# Reading a nanobody interface on a Vibrio Hpt domain

The starting design is a 112-residue nanobody that lies against the helices of an Hpt domain-containing protein from Vibrio, touching them with all three CDR loops and part of its framework. All structures and outcomes here are computed by a model, with nothing measured in the laboratory.

Target sequence: PADMQHHMATVYLETMTEDLEALKAHLHEPKHLLQTVHKIKGGLAQIGLERIHQSALLTEQLGRSDSPLYQTALERLITDLELSVNDVHHWVTQHT

Starting nanobody: EVQLVESGGGLVQAGGSLRLSCVASGITISGRVMAWYRQPPGNERDWVATIIRDSTNYADSVKGRFTVSRDNAKNTLYLQMNSLEPEDTATYYCWDFRNRIWGQGTLVTVSS

Predicted complex (target, then binder):
Amino acid sequence: PADMQHHMATVYLETMTEDLEALKAHLHEPKHLLQTVHKIKGGLAQIGLERIHQSALLTEQLGRSDSPLYQTALERLITDLELSVNDVHHWVTQHT
Amino acid sequence: EVQLVESGGGLVQAGGSLRLSCVASGITISGRVMAWYRQPPGNERDWVATIIRDSTNYADSVKGRFTVSRDNAKNTLYLQMNSLEPEDTATYYCWDFRNRIWGQGTLVTVSS
Repeated sequence: PADMQHHMATVYLETMTEDLEALKAHLHEPKHLLQTVHKIKGGLAQIGLERIHQSALLTEQLGRSDSPLYQTALERLITDLELSVNDVHHWVTQHT
Repeated sequence: EVQLVESGGGLVQAGGSLRLSCVASGITISGRVMAWYRQPPGNERDWVATIIRDSTNYADSVKGRFTVSRDNAKNTLYLQMNSLEPEDTATYYCWDFRNRIWGQGTLVTVSS
């Protein structure tokens, strides 16, 4: 229903903005971000953003294995999250 | 229980500035998604600006001229409006996305 969708979207904006700020602020120390990536992955699964959820899952796996691809995966995840936040924000401003 | 009260509107000449306030009660605004909307005379409400924690977003028509901010200690949301144009004439409302509550609005009239 629309009321539940609005509530979930509002909560997503609040929580994901906080997590996104943390990712961006600490991108120079990516090993410190594993807990944040794990939290983001869980939140994405909860709201059903499957493509971004898979990106977060891969990013987490790369970080845990100390892959040289971890930094690139984090940057792509940040981009995907920023786009999703913008899309969700646009939706909520038009569904008052 | 939850109330939003806008103030700071008035008559201003084009090119001028105004700062609007929205005092919240019954909720704590820290971290919440809050927005300003405006309703020009005879028109529907249009989105103006949103603040989500420290992140801000603006409608293209006000970008670079308006700034949304909040003071968590005063539980107050602000809209600083600079370089005002007659097209900015409207009743301005603050909006709480969680509770889906409007304030009563504050009228801004920009004369040429």

Residues are numbered sequentially along each chain, not by an antibody scheme. Nanobody CDR1 and CDR2 meet a target stretch running from Leu13 to Glu21, and CDR2 also reaches target His89. CDR3 touches the target's N-terminal and C-terminal regions, while framework Tyr37, Trp47 and Trp102 gather around target His89, Thr93 and Thr96. Every mutation is in the nanobody, and each candidate is built on and compared with the running best, initially the starting design.

## Arg98Val/Arg100Lys

In CDR3, Arg98 forms a salt bridge with target Glu14, and Arg100 forms one with target Asp3. What happens when valine and lysine take over?

The predicted loss is large, and the model cannot place the nanobody confidently. Valine has no charge and lysine has less reach than arginine, so either salt bridge could suffer.

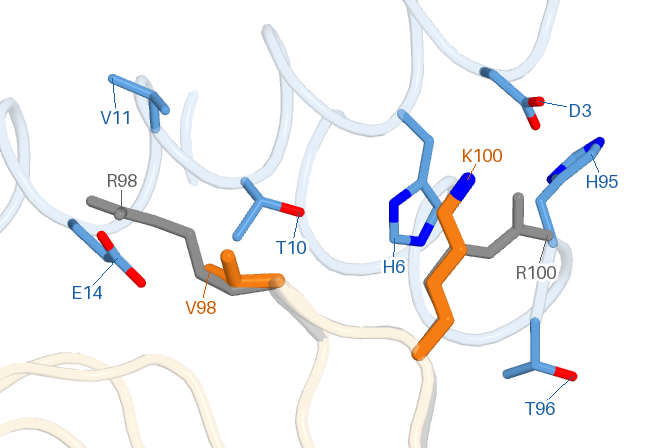
Arg98Val/Arg100Lys laid onto the earlier pose near target Asp3 and Glu14, with old side chains gray, new ones orange and target residues blue. In every panel, a dashed line is a polar contact in that particular model; some don't hold up in repeat predictions, and the text doesn't count them.

## Arg32Leu/Arg100Lys

Arg32 in CDR1 only grazes target Glu14, while Arg100 rests on target His6 as well as pairing with Asp3. Does lysine serve alongside a leucine at 32?

This candidate ranks far lower and has no reliable pose. Arg100Lys is common to both losses, suggesting that charge alone may not replace arginine's flat guanidinium group, though the mutation is never tested alone.

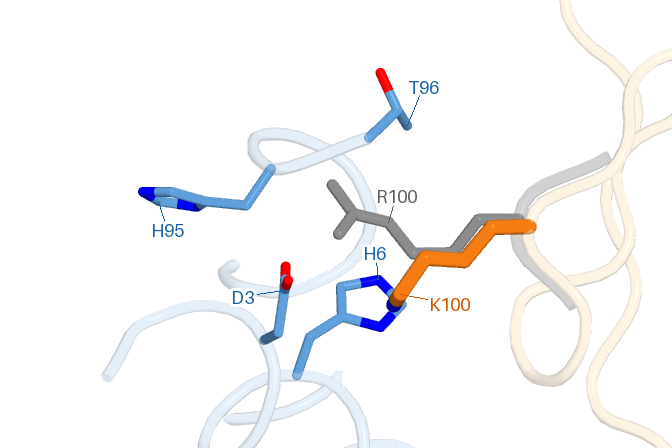
Arg100Lys superimposed on the earlier pose, beside target Asp3 and His6.

## Thr50Gln/Arg53Thr

In CDR2, Thr50 hydrogen-bonds to target His89. Arg53 lies across target Thr17 and Glu18 and pairs with Glu21. Can other polar residues do these jobs?

The predicted effect is strongly negative, with no dependable placement. Glutamine may be too long to meet His89 as threonine does, and Thr53 cannot form a salt bridge.

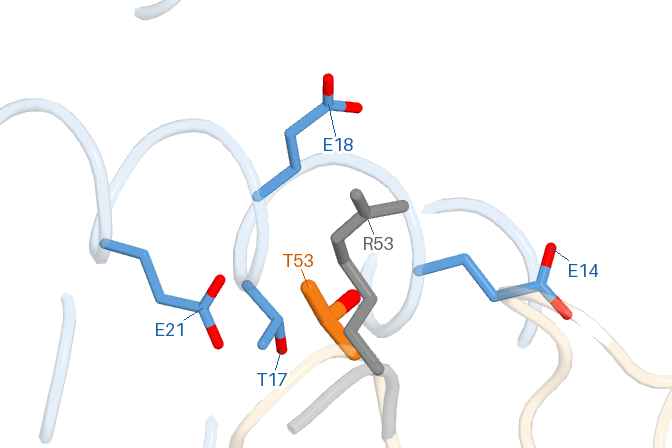
Arg53Thr laid onto the earlier pose, facing target Thr17, Glu18 and Glu21.

## Thr50Tyr/Arg100Tyr

Suppose tyrosines replace both Thr50, against target His89, and Arg100, against target Asp3 and His6. Do rings suit these histidine neighbors?

The candidate ranks far lower, and its position is uncertain. Tyrosine can stack on histidine, but it probably crowds position 50 and gives up the charge at 100.

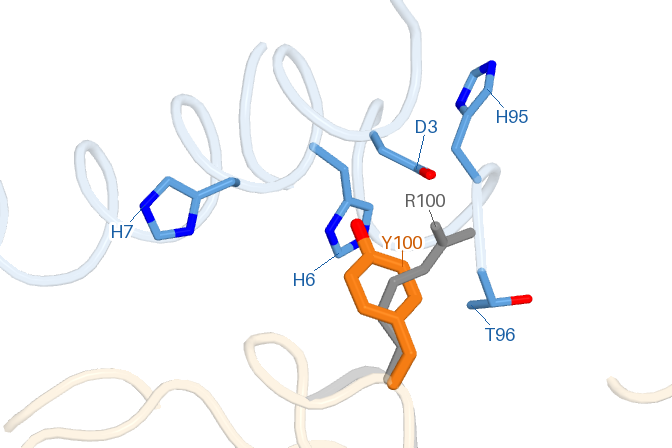
Arg100Tyr overlaid on the earlier pose, near target Asp3, His6 and His7.

## Asn57Gln/Arg100Val

Asn57 in CDR2 leans on target His89. What comes of lengthening it while Arg100, the partner of target Asp3, becomes valine?

A large predicted loss follows. Gln57 adds a hydrogen bond to His89, but Val100 makes no lasting contact, and nanobody Arg98 stops packing on target Glu14. The new bond apparently cannot make up for a looser CDR3.

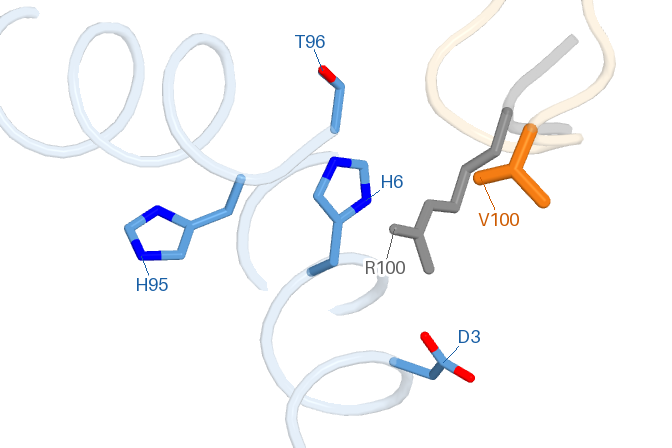
Arg100Val with target Asp3, His6, His95 and Thr96.

## Val33Asp/Phe97Gln

Val33 in CDR1 packs against target Leu13 and Glu14, with a backbone hydrogen bond to the latter. Phe97 in CDR3 touches target His6, Val92 and Thr93. Can both positions turn polar?

The predicted effect is heavily negative, and no convincing pose emerges. Aspartate beside a leucine and a glutamate is a plausible cause, although the glutamine's share is unknown.

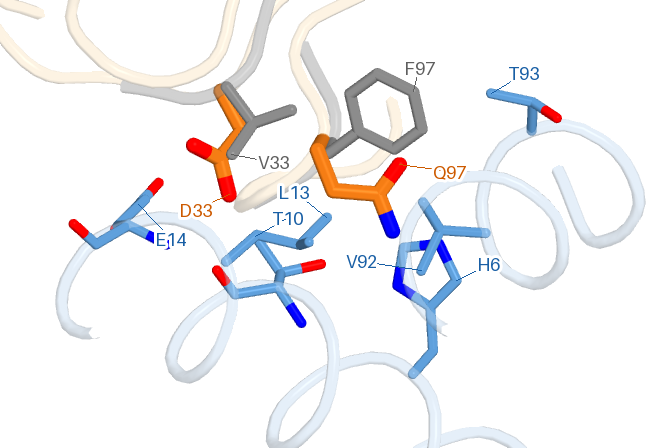
Val33Asp/Phe97Gln laid onto the earlier pose, among target His6, Leu13, Glu14 and Val92.

## Ile52Val/Arg53Leu

Ile52 covers target Leu13 and Thr17, and its neighbor Arg53 reaches target Glu21. How do valine and leucine fare here?

They rank far lower, without a trustworthy pose. Valine offers less surface to Leu13, and leucine puts a nonpolar side chain among glutamates; either could contribute.

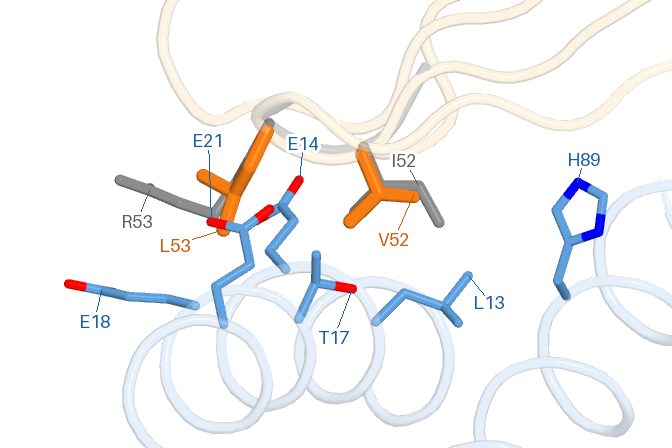
Ile52Val/Arg53Leu superimposed on the earlier pose, opposite target Leu13, Thr17 and Glu21.

## Thr50Ile/Asp54Ser

Asp54 in CDR2 sits near the like charge of target Glu21. What if it becomes serine while Thr50, bonded to target His89, becomes isoleucine?

The predicted loss is large, and the placement is unresolved. Serine should ease the repulsion, so suspicion falls on isoleucine, which lacks threonine's hydroxyl.

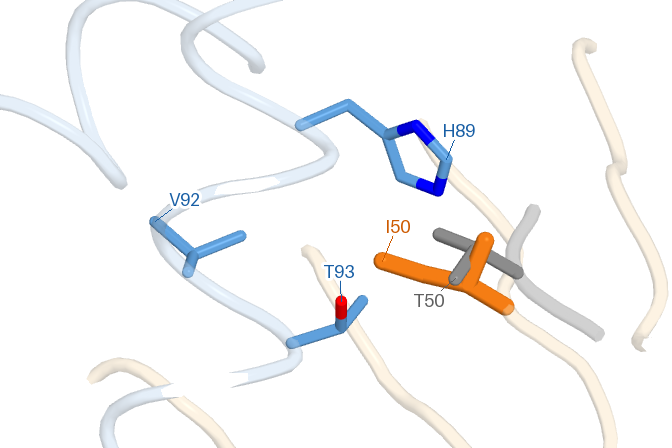
Thr50Ile with target His89, Val92 and Thr93.

## Arg32Asn/Arg53Asn

Arg32 brushes target Glu14, and Arg53 pairs with target Glu21. Can asparagines stand in for both?

This candidate ranks far lower, with no secure pose. Removing two positive charges may weaken the attraction to this acidic helix, especially with Asp54 still present in the nanobody.

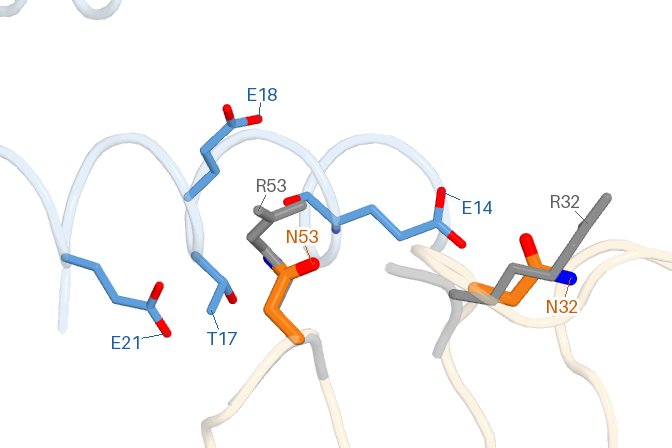
Arg32Asn/Arg53Asn overlaid on the earlier pose, near target Glu14, Glu18 and Glu21.

## Thr50Gln/Arg53Asn

Thr50 meets target His89, while Arg53 spans target Thr17, Glu18 and Glu21. What do two amides do in their place?

The predicted effect is strongly negative, and the nanobody adopts a different pose. Gln50 hydrogen-bonds to the backbone of target Lys24 and touches Leu27, while Asn53 bonds to target Thr79 and Glu82. These contacts probably reflect the loss of the original fit.

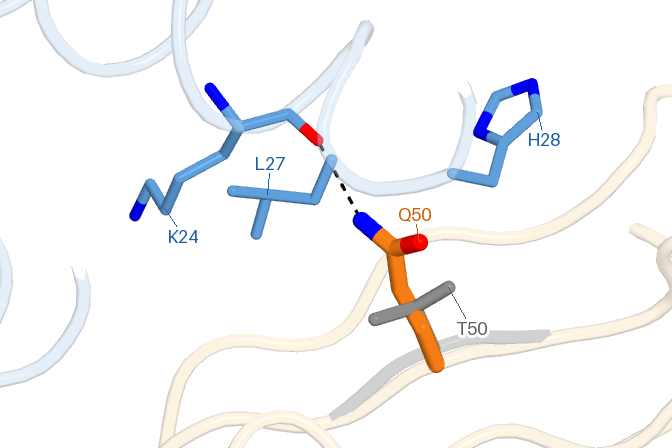
Thr50Gln near target Lys24, Leu27 and His28, with the old nanobody laid onto the new pose.

## Arg32Lys/Ile52Trp

Lysine keeps the charge of Arg32 near target Glu14, while tryptophan greatly enlarges Ile52 against target Leu13 and Thr17. Is there room?

The candidate ranks far lower and cannot be placed with confidence. Crowding by the tryptophan seems likelier to blame than the mild change at 32.

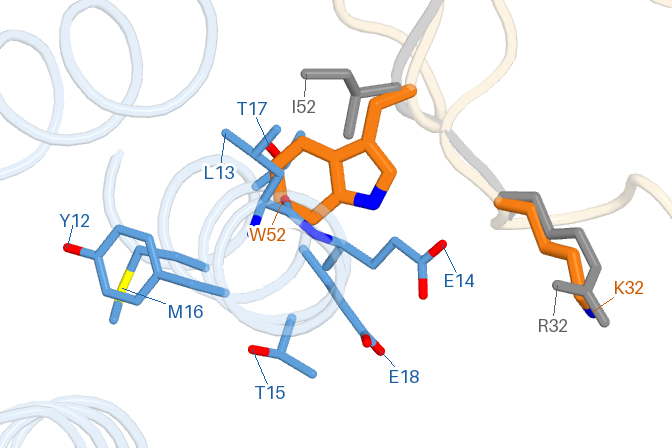
Arg32Lys/Ile52Trp laid onto the earlier pose, along target Leu13, Glu14 and Thr17.

## Asp54Phe/Asn57Phe

Asp54 faces the like-charged target Glu21, and Asn57 touches target His89. What do two phenylalanines bring?

They bring a predicted gain, and this candidate becomes the running best. Phe57 packs on target Val85 and His89, while Phe54 only skims Glu21; nanobody Arg98 loses its packing on target Glu14. Relief of repulsion and added nonpolar contact are both plausible reasons, and the pair cannot separate them.

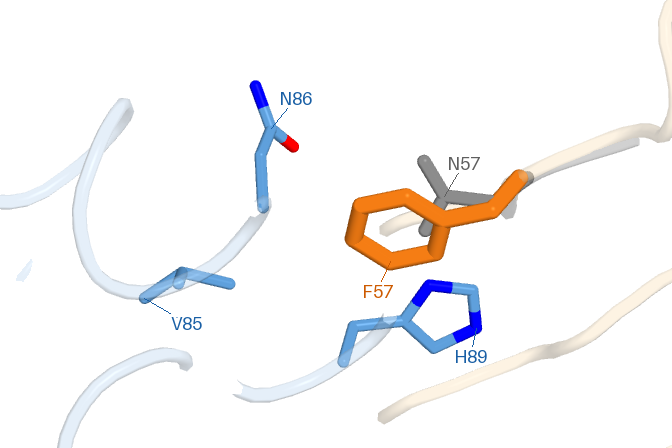
Asn57Phe beside target Val85, Asn86 and His89.

## Gly31Arg/Ser55Arg

Gly31 in CDR1 hardly reaches target Glu14, and Ser55 in CDR2 makes only glancing contact with target Thr17 and Glu21. How do two arginines fare?

The candidate ranks higher, and both mutations are carried forward. Arg55 packs on Thr17 and forms a salt bridge with target Glu82, despite the nearby positive charge of target Lys24. Arg31 still only grazes Glu14, and nanobody Val33 loses its packing there. Extra positive charge probably suits this acidic surface.

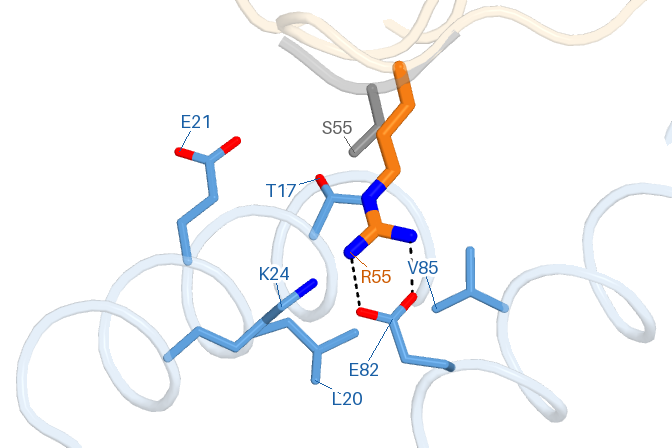
Ser55Arg among target Thr17, Glu21, Lys24 and Glu82.

## Ile52Val/Phe57Asp

Ile52 packs on target Leu13 and Thr17, and Phe57 on target His89. Will smaller side chains, one of them acidic, suffice?

The predicted loss is large. Val52 keeps Thr17 but loses Leu13, and Asp57 still touches His89. Nanobody Val33 regains contact with target Glu14, while Arg53 loses its salt bridge to target Glu21. Thinner nonpolar packing and added negative charge may both matter.

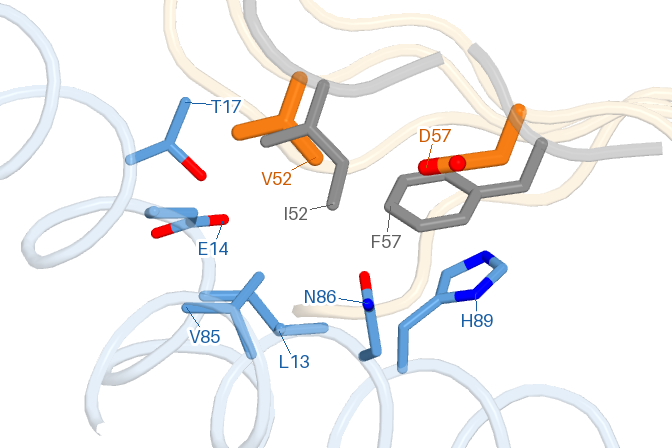
Ile52Val/Phe57Asp with target Leu13, Thr17, Val85 and His89.

## Val33Pro/Thr50Asn

Val33 rests on target Leu13, and Thr50 hydrogen-bonds to target His89. Can proline and asparagine preserve that arrangement?

The candidate ranks far lower, leaving the pose in doubt. Proline removes a backbone NH and restricts the chain, while asparagine may not reproduce threonine's bonding geometry.

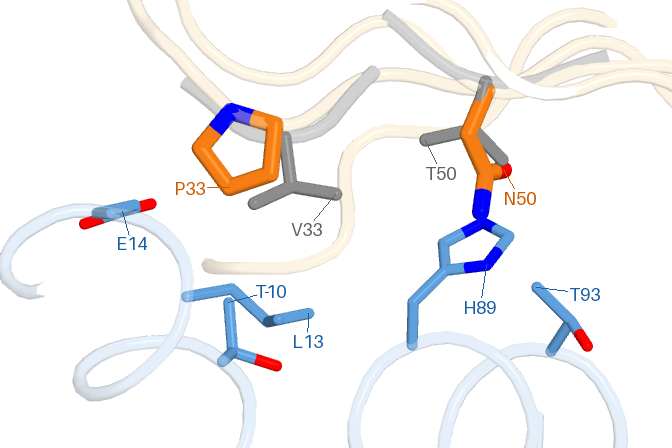
Val33Pro/Thr50Asn superimposed on the earlier pose, near target Leu13, Glu14 and His89.

## Trp95Tyr/Arg98Tyr

In CDR3, Trp95 packs on target Thr96, and Arg98 pairs with target Glu14. What changes with tyrosine at both?

The ranking is essentially unchanged, so the running best stays. Tyr95 keeps the Thr96 contact, and Tyr98 packs on target His7 and Val11. Nanobody Arg32 takes over the salt bridge to Glu14, and Arg55 replaces Arg53 as the partner of target Glu21. Neighbors seem able to compensate.

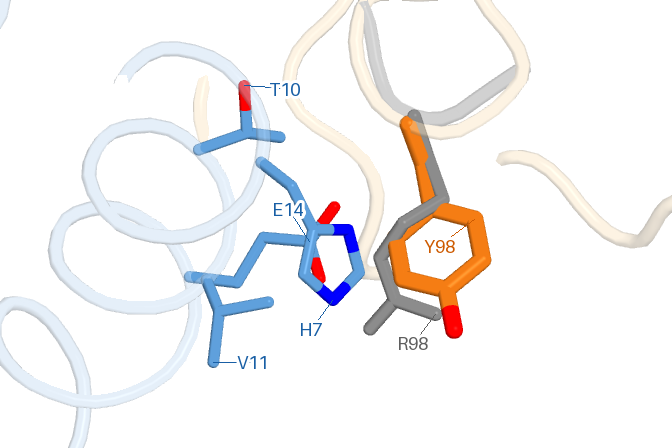
Arg98Tyr beside target His7, Val11 and Glu14.

## Arg53Trp/Arg98Gly

Arg53 and Arg98 form salt bridges with target Glu21 and Glu14, respectively. What if one becomes tryptophan and the other glycine?

The predicted effect is negative. Trp53 packs on target Thr17 and Glu18, but Gly98 scarcely touches target Thr10. Nanobody Arg55 picks up Glu21 while losing its packing on Thr17. Unlike tyrosine, glycine offers nothing in exchange for the Glu14 salt bridge, which may explain part of the loss.

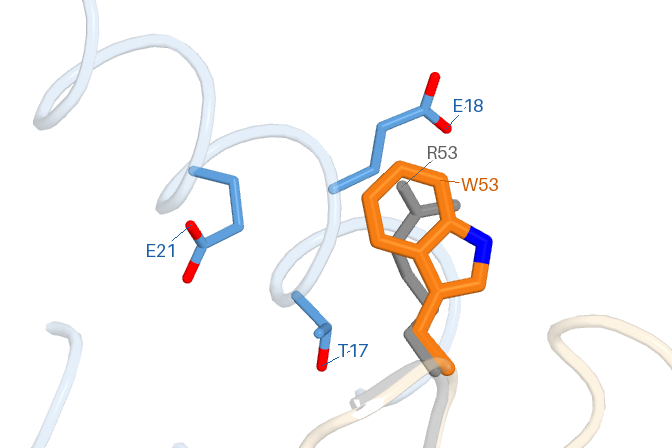
Arg53Trp against target Thr17, Glu18 and Glu21.

## Arg53Pro/Phe97Gly

Arg53 covers target Thr17, Glu18 and Glu21, while Phe97 contacts target His6, Thr10, Val92 and Thr93. What follows when they give way to proline and glycine?

This candidate ranks higher and becomes the running best. Pro53 packs on target Glu14 and makes a backbone hydrogen bond to Thr17. Nanobody Phe54 settles onto Thr17 and Glu18, and Arg55 pairs with Glu21, though Ile52 leaves Thr17 and Arg100 loses a hydrogen bond to target Thr96.

Proline may shape CDR2 so that these neighbors cover Arg53's old partners. Gly97 barely reaches the target, and its contacts do not explain the gain; neither mutation can take sole credit.

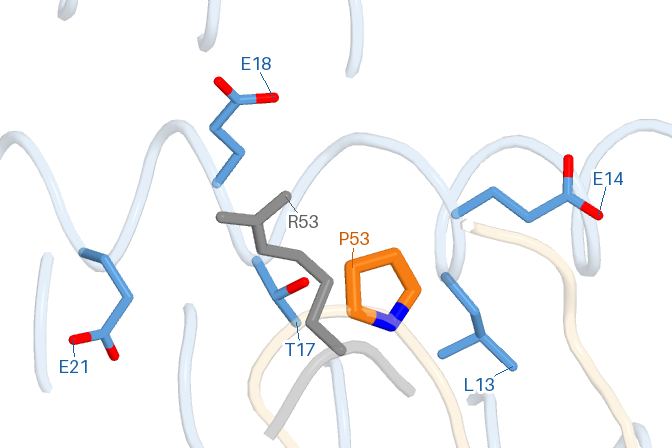
Arg53Pro with target Glu14, Thr17, Glu18 and Glu21.

## Arg32Lys/Arg98His

Arg32 lightly touches target Glu14, and Arg98 forms a salt bridge with it. How do lysine and histidine compare?

The predicted effect is about neutral, and neither is kept. Lys32 remains peripheral, His98 packs on Glu14 and hydrogen-bonds to it, and nanobody Val33 gains a backbone bond there. These contacts plausibly offset the lost salt bridge.

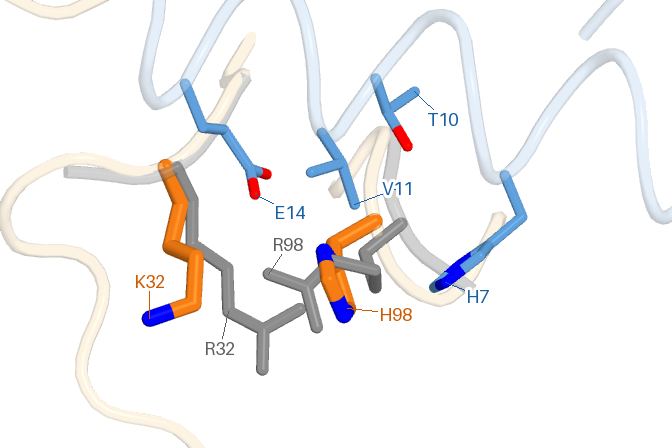
Arg32Lys/Arg98His near target Thr10, Val11 and Glu14.

## The resulting design

The overall best carries Gly31Arg/Arg53Pro/Asp54Phe/Ser55Arg/Asn57Phe/Phe97Gly. It ranks far higher than the start, and its interface is predicted with confidence.

Final nanobody: EVQLVESGGGLVQAGGSLRLSCVASGITISRRVMAWYRQPPGNERDWVATIIPFRTFYADSVKGRFTVSRDNAKNTLYLQMNSLEPEDTATYYCWDGRNRIWGQGTLVTVSS

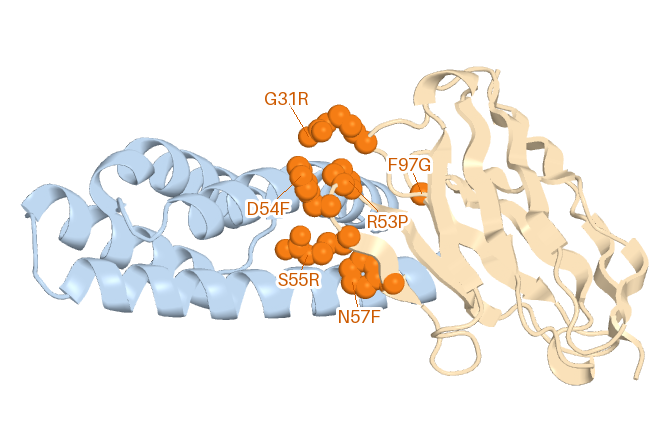
The whole final complex, with the target pale blue, the nanobody pale orange and side chains that differ from the start as orange spheres.

## What this target wants from a binder

The predictions favor positive charge facing the target's acidic residues. In the final model, nanobody Arg31 pairs with target Glu18, Arg55 with Glu21 and Glu82, Arg98 with Glu14, and Arg100 with Asp3. Every candidate replacing Arg100 ranks far lower, whereas tyrosine or histidine at 98 is tolerated in the combinations tried.

They also favor closely fitted packing: nanobody Val33 and Ile52 on target Leu13, Pro53 and Phe54 along the helix from target Glu14 to Glu21, and Phe57 on target His89. Position 50 appears to need threonine's small, hydrogen-bonding side chain beside that histidine. Nanobody Tyr37, Trp47, Trp95 and Trp102 supply aromatic contact at the target's C-terminal end, though only Trp95 is varied.

The predictions argue against acidic residues at nanobody positions 33, 54 and 57, resizing Ile52, replacing Thr50, and removing a salt bridge with nothing to compensate. Because all mutations come in pairs, each single-position preference remains an inference.